Engineer: The target is a thioesterase domain-containing protein from an unclassified Halomonas, possibly just one domain of it.

Target sequence: MAVNLNINYRLAAVAGDDLEVQTRLAELGSRSARMHQEIRRVRDDKLVVDADLTFVLLDVKANRPLAIDGELRTLLEPLVLEG

Starting binder: MSEEEGKKIAKEAKEAAKRLKAKLKKKKNKRAEVIEKFVNALEMRVDELEKNSISPIVAKLLKSSVRWLEANS

This is the structural model for those sequences.
């Protein structure tokens, strides 16, 4: 399984800031799953970072993307929270 | 944020991943097998990024993903 992380820095974080990370399964594609993540400054709830973490399932024998279907899709689909 | 803090958080993420994998192996069901594959992938990504000094922000994001998988396992 391959993992890609794309990060957008919106505000500079300074030492001593309390930060809260929120993660959700934002999208379930035919061959990939994407988590969307946000880091917010607790004091004023401002967005410091947003990021996307994408998982691509691989068939080890074929070295090709593996479809997200059947039992795997049944597990993940109810957890999707589109935003 | 410092290289030292990034290493600390990355260690925490990997420890959380190992603890979660141990729990998943005891369950011996398909759900646990699937989640373990995602956990393995996150752990490997942490190791990869540590080769070039992982930032605390990146480490926090990866740790949070492990925690999300734990909560939904």
């Amino acid at each position: 399984m391959a993992v890609n992380l794309n990060i957008n820095y919106r505000l500079a974080a300074v030492a001593g800031d309390d930060l809260e990370v929120q993660t959700r399964l934002a999208e379930l594609g035919s061959r990939s799953a994407r988590m969307h993540q946000e880091i917010r400054r607790v004091r004023d709830d401002k967005l410091v970072v947003d990021a996307d973490l994408t998982f691509v399932l691989l068939d080890v024998k074929a070295n090709r993307p593996l479809a997200i279907d059947g039992e795997l899709r049944t597990l993940l689909e109810p957890l999707v929270l589109e935003g | 944020m410092s290289e030292e803090e990034g290493k600390k958080i990355a260690k925490e993420a990997k420890e959380a991943a190992k603890r979660l994998k141990a729990k998943l192996k005891k369950k011996k069901n398909k759900r646990a097998e699937v989640i373990e594959k995602f956990v393995n992938a996150l752990e490997m990504r942490v190791d990869e990024l540590e080769k070039n000094s992982i930032s605390p922000i990146v480490a926090k994001l990866l740790k949070s993903s492990v925690r999300w998988l734990e909560a939904n396992s």

Analyst: Nothing here is measured; all structures and effects on binding are computed predictions.

Engineer: Round one makes the binder replacements F38S, A41Y and L62I. In helix 2, F38 rests against target M1, F55 and L76, and A41 against M1 and F55. L62, in helix 3, grazes target L53. Can this be regarded as beneficial?

Analyst: No, it is predicted to be very detrimental. Y41 reaches target M1, A2 and V3, but S38 keeps only F55 and I62 has no stable partner. Serine probably leaves a hydrophobic patch uncovered. The start remains the reference, our best design so far.

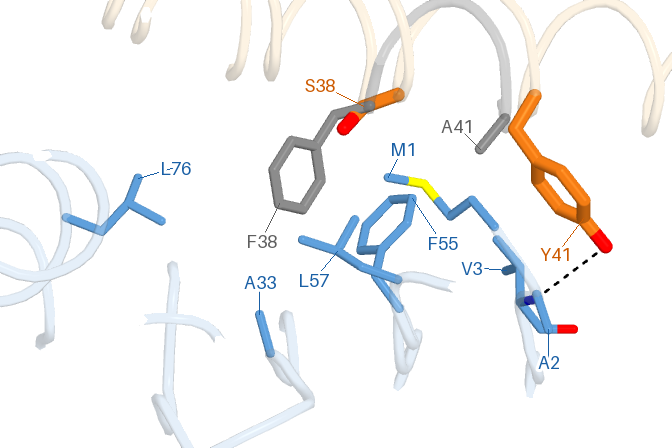
F38S and A41Y near target M1, F55 and L76, with old side chains gray, new ones orange and target residues blue. In every panel, a dashed line is a polar contact in that particular model; a bond that most other predictions lack is treated as absent in the text.

Engineer: Would A41F, I57M and L61N disrupt binding? In helix 3, I57 contacts target Y9, I39 and V49, while L61 sits among I7, Q37, I39 and A51.

Analyst: Yes, severe disruption is predicted, with no reliable placement of the binder. Polar asparagine may suit L61's greasy site poorly, though the replacements aren't tested separately.

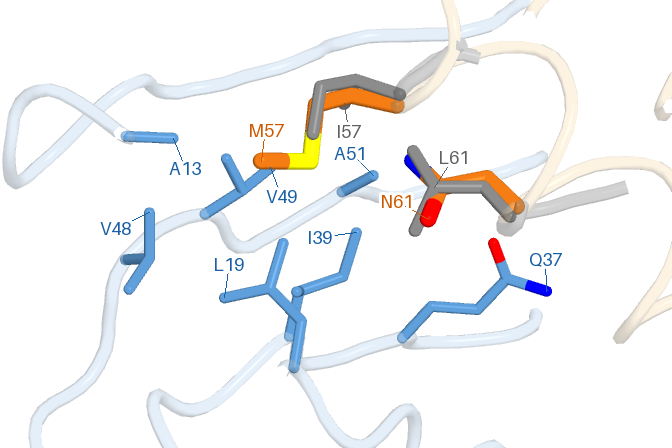
L61N and I57M near target Q37, I39, V49 and A51.

Engineer: Does N29T, S64G and S65A lose or gain affinity? Loop residue N29 has no lasting contact. In helix 3, S64 touches target V21 and hydrogen-bonds to T23; S65 bonds to Q37.

Analyst: It gains predicted affinity and becomes the reference. T29 stays uninvolved, and G64 and A65 only skim the target. However, binder F38 adds target A33, V58 adds L5, and R45 bonds to V3's backbone. Smaller residues may let the helix settle better against the strands, outweighing the lost serine bonds.

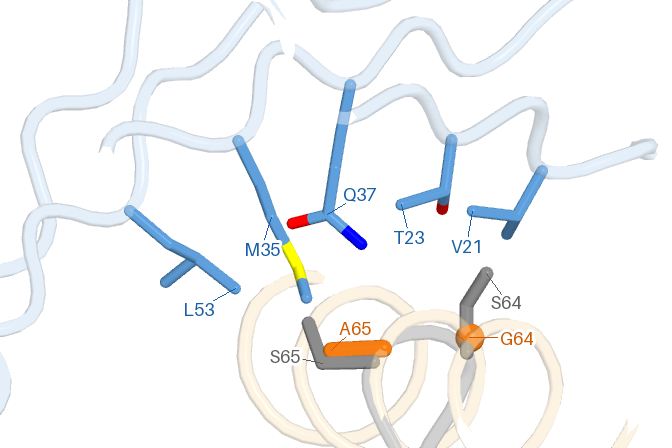
S65A and S64G beside target V21, T23 and Q37.

Engineer: Thinking about K37Y, A41K and W68E. K37 brushes target M1 and A41 lies against it. W68, in helix 3, covers target T23, L25, M35 and L79 and bonds to T23's backbone. Worth it?

Analyst: Probably not; predicted binding falls sharply. Y37 bonds to the backbone of target V56 and L58, and K41 meets V3 and F55, but E68 retains only T23. Glutamate likely cannot replace tryptophan's broad nonpolar face.

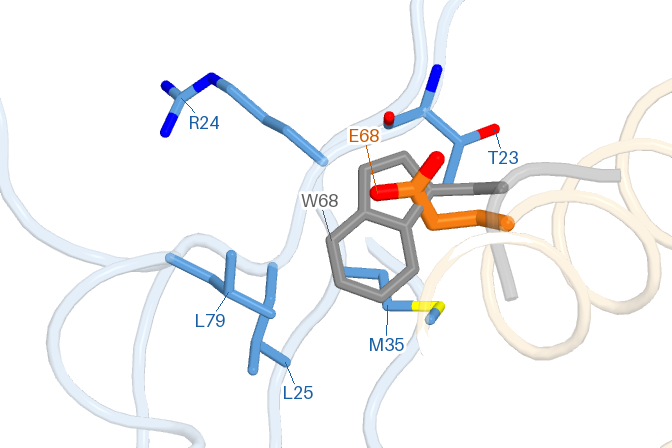
W68E with target T23, L25, M35 and L79.

Engineer: Are K37D, A41L and L61F beneficial? The first two positions border target M1. L61 occupies its site by target I7 and I39, and bonds to Q37 through its backbone.

Analyst: No, the prediction is much worse. D37 loses contact and L41 shifts to target F55. F61 keeps the bond and spreads onto target E38, V49 and D50, but leaves I7. The ring may be the wrong shape, however much it touches.

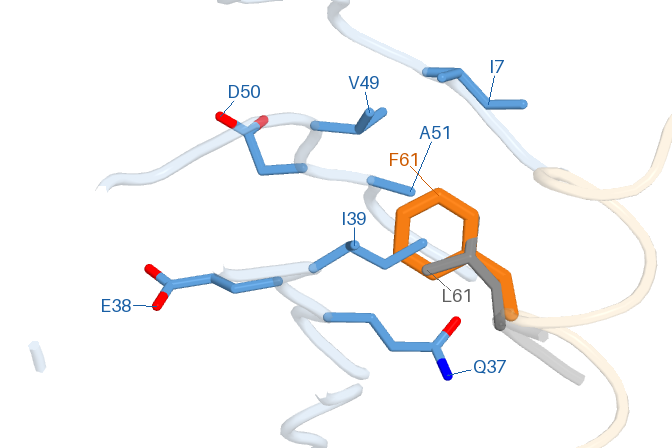
L61F among target I7, Q37, I39 and A51.

Engineer: Would R45K, D47E and V58T disrupt binding? In helix 2, R45 holds target V3 and D47 has no regular partner. V58, in helix 3, leans on target L5.

Analyst: No, predicted binding looks undisturbed, and the reference stands. K45 preserves the backbone bond to target V3, E47 stays free, and T58 lightly touches L5, I7 and Y9. Similar charges and shapes probably explain the tolerance.

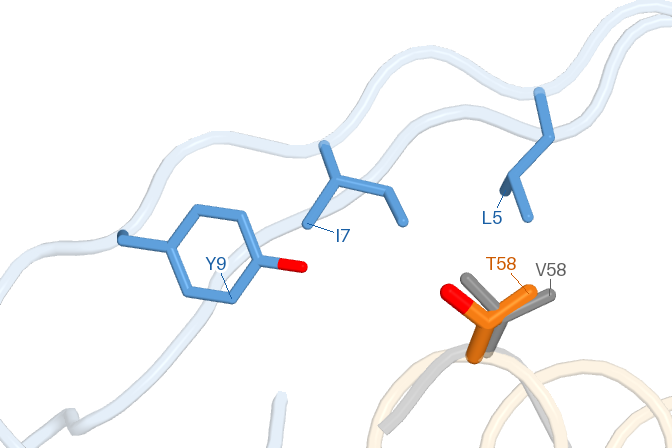
V58T near target L5, I7 and Y9.

Engineer: Do K30F, F38Y and G64E lose or gain affinity? K30, in helix 2, meets target E71; F38 contacts M1, A33, F55 and L76; G64 skims V21, T23 and Q37.

Analyst: They lose predicted affinity. F30 moves to target L72, E64 rests on V21, and Y38 trades A33 and L76 for L57. The added hydroxyl may fit this nonpolar site badly, or glutamate may crowd the strands.

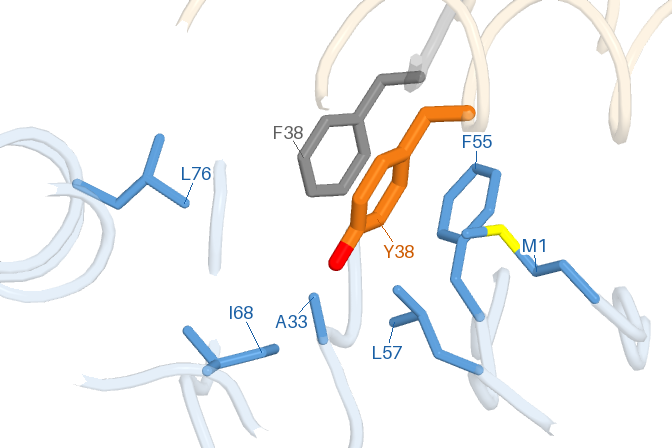
F38Y with target A33, F55, L57 and L76.

Engineer: Now F38L, L61K and L69Y. F38 and L61 fill their hydrophobic sites, and L69, in helix 3, touches target M35. Worth it?

Analyst: Probably not; a large drop is predicted, without a trustworthy bound arrangement. Burying lysine's charge at 61 is one plausible cost.

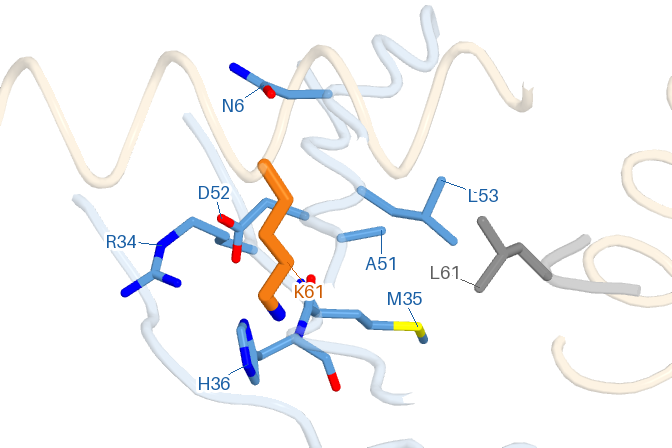
L61K, overlaid on the reference pose, near target M35, A51 and L53.

Engineer: Can R31Y, V58L and L61E be regarded as beneficial? R31, in helix 2, grazes target L75 and L79. V58 contacts target L5, and L61 nestles by I7 and I39.

Analyst: No, they are predicted to be strongly detrimental, and the placement is again uncertain. Variants with either charge at 61 fare badly, suggesting a need for nonpolar character.

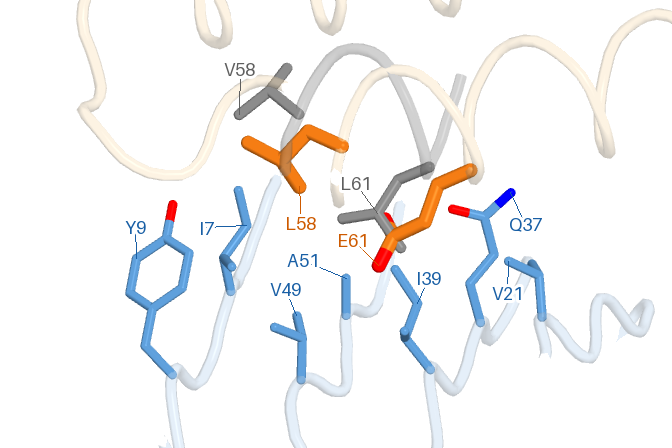
L61E and V58L near target I7, Y9, Q37 and I39.

Engineer: Would V34A, A41Q and V58T disrupt binding? V34, in helix 2, lies against target L72, L75 and L76, A41 against M1, and V58 against L5.

Analyst: No, they enhance predicted binding, and all three join the reference. Q41 contacts target L57 and bonds to the backbone of V56 and L58, while A34 and T58 touch only lightly. Binder K37 gains target L66, and L61 gains L5. Glutamine's amide plausibly secures the target loop, and V58T already appeared in a neutral round, but credit can't be assigned singly.

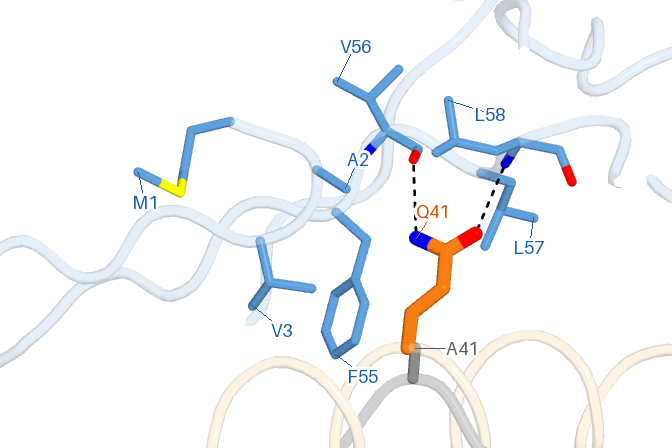
A41Q beside target V56, L57 and L58.

Engineer: Do F38L, L42A and L61R lose or gain affinity? F38 now contacts target A33, F55, L57 and L76. L42, in helix 2, meets target F55, and L61 spans L5, I7, Q37, I39 and A51.

Analyst: They lose a great deal, as modelled. A42 still meets target F55, but L38 keeps only L57, and Q41's bonds vanish. R61 adds bonds to target Q37 and D52's backbone while abandoning L5 and I7. Polar bonds apparently don't repay the lost packing.

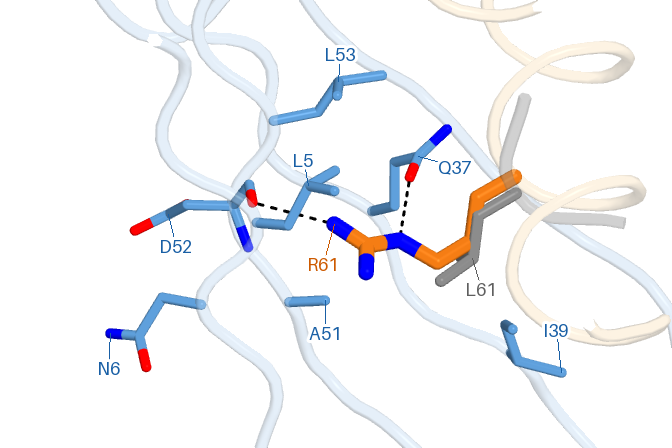
L61R with target L5, Q37, I39 and D52.

Engineer: Thinking about F38L and L61R at those same sites, with Q41R instead. Q41 bonds to the backbone of target V56 and L58. Worth it?

Analyst: Probably not; expected binding again plunges. R41 holds only target L58, L38 misses A33 and L76, and R61 bonds to N6, Q37 and D52 but misses I7. Keeping L42 brings no rescue, which casts suspicion on the shared replacements.

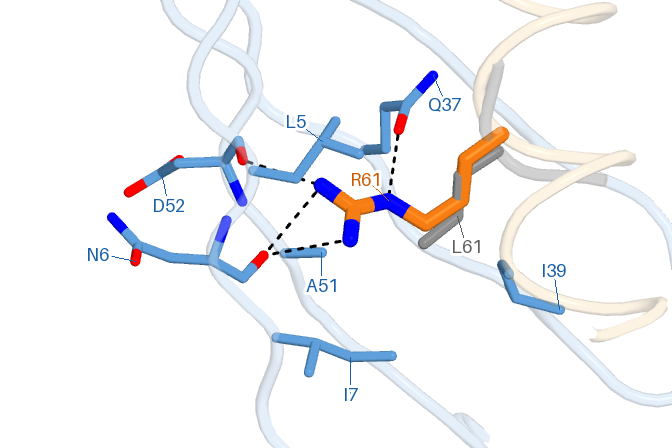
L61R with target N6, I7, Q37 and D52.

Engineer: Are L42F, L62P and G64F beneficial? L42 contacts target F55, L62 contacts L53, and G64 lies close to V21 and T23.

Analyst: No, they look highly detrimental, with no dependable complex predicted. Proline could distort helix 3, and phenylalanine may lack room at 64.

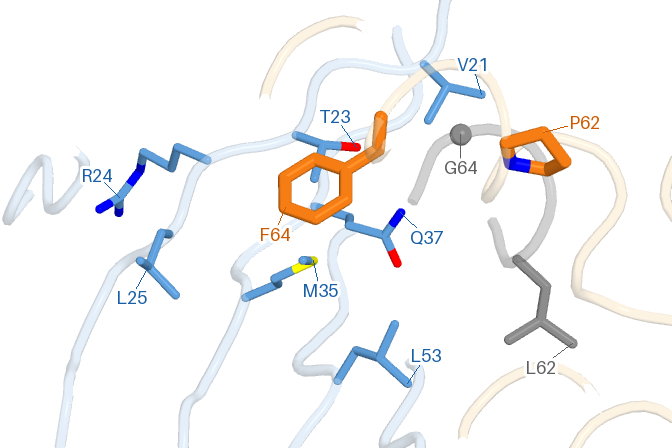
G64F and L62P, overlaid on the reference pose, near target V21, T23 and L53.

Engineer: Would K37I, L42D and A65N disrupt binding? K37 touches target L66, L42 touches F55, and A65 skims T23, M35, Q37 and L53.

Analyst: Yes, badly, according to the prediction. I37 adds target L57 and L72 and N65 still only skims, but D42 leaves F55, and Q41 switches its bonding to M1. Aspartate is probably a poor neighbour for the aromatic ring.

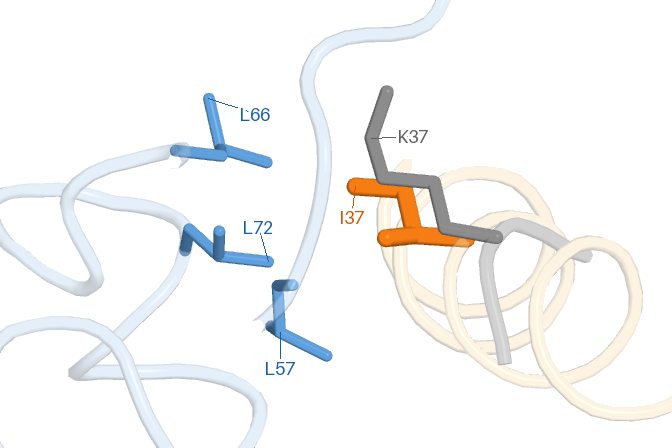
K37I with target L57, L66 and L72.

Engineer: Do L62F, G64A and L69N lose or gain affinity? These residues face target L53, the V21 and T23 strand, and M35, respectively.

Analyst: Predicted affinity falls steeply, and no convincing pose emerges. Crowding or weaker packing on target M35 could contribute, but there are no reliable contacts to tell us.

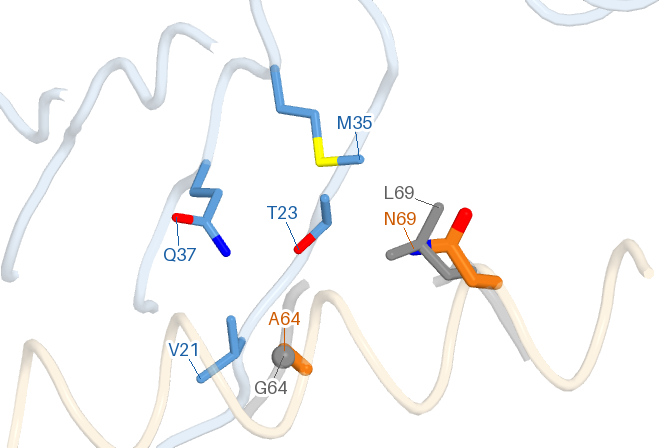
G64A and L69N, overlaid on the reference pose, near target V21, T23 and M35.

Engineer: Consider Q41D, R45K and N52E. Q41 holds the target loop from V56 to L58, R45 contacts M1 and V3, and N52, in helix 2, has no steady partner. Worth it?

Analyst: Probably not; binding is predicted to fall. D41 turns to target M1 and V3, K45 keeps V3, and E52 remains free. Since R45K was tolerated earlier, aspartate is the likelier cause: it is shorter than glutamine and lacks its amide donor.

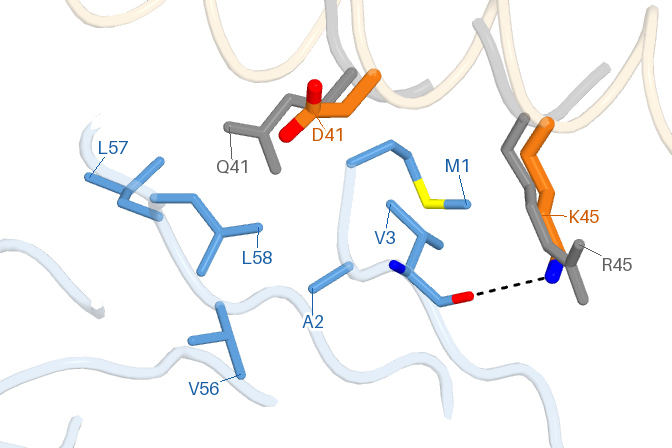
Q41D and R45K near target M1, V3, V56 and L58.

Engineer: Can E48A, S55Y and W68D be regarded as beneficial? E48, in helix 2, brushes target M1, and loop residue S55 brushes Y9. W68 covers target T23, L25, M35 and L79.

Analyst: No, a major loss is predicted. A48 and Y55 make no lasting contact, and D68 keeps only target T23. Binder K30 gains a salt bridge to target E71, but that seems insufficient to offset the missing tryptophan.

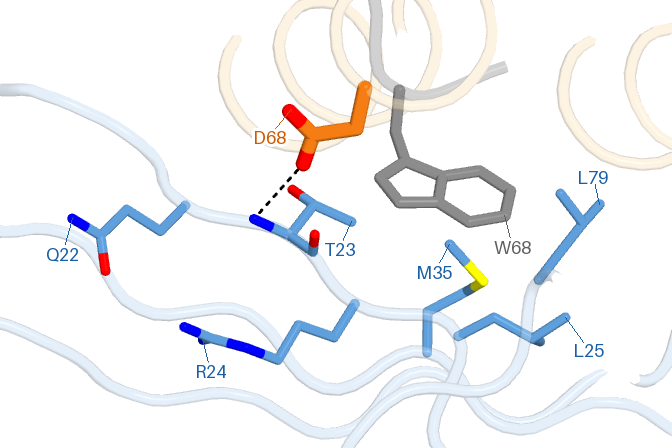
W68D with target T23, L25, M35 and L79.

Engineer: Which design is best overall?

Analyst: The round ten reference, carrying N29T, V34A, A41Q, V58T, S64G and S65A. It is predicted to bind better than the start, with a confidently modelled interface.

Final binder: MSEEEGKKIAKEAKEAAKRLKAKLKKKKTKRAEAIEKFVNQLEMRVDELEKNSISPITAKLLKGAVRWLEANS

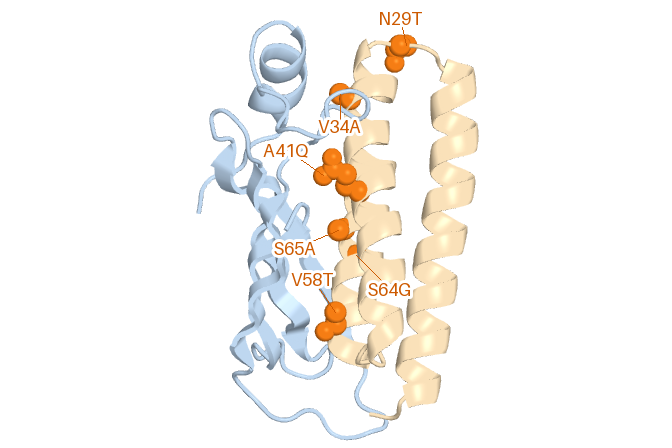
The final complex, with the target pale blue, the binder pale orange and side chains differing from the start as orange spheres.

Engineer: What does this target want from a binder?

Analyst: The predictions favor three hydrophobic anchors: F38 against target A33, F55, L57 and L76; L61 among L5, I7, I39 and A51; and W68 across L25, M35 and L79. Nonpolar binder residues L42, I57, L62 and L69 support them. At the edges, they favor glutamine at 41 and arginine or lysine at 45 for bonding to the target's backbone, with small residues at 64 and 65.

They argue against shrinking F38, putting charged, polar or aromatic groups at 61, placing acids at 41, 42 or 68, and enlarging 64. Because every round combines replacements, these preferences remain inferences.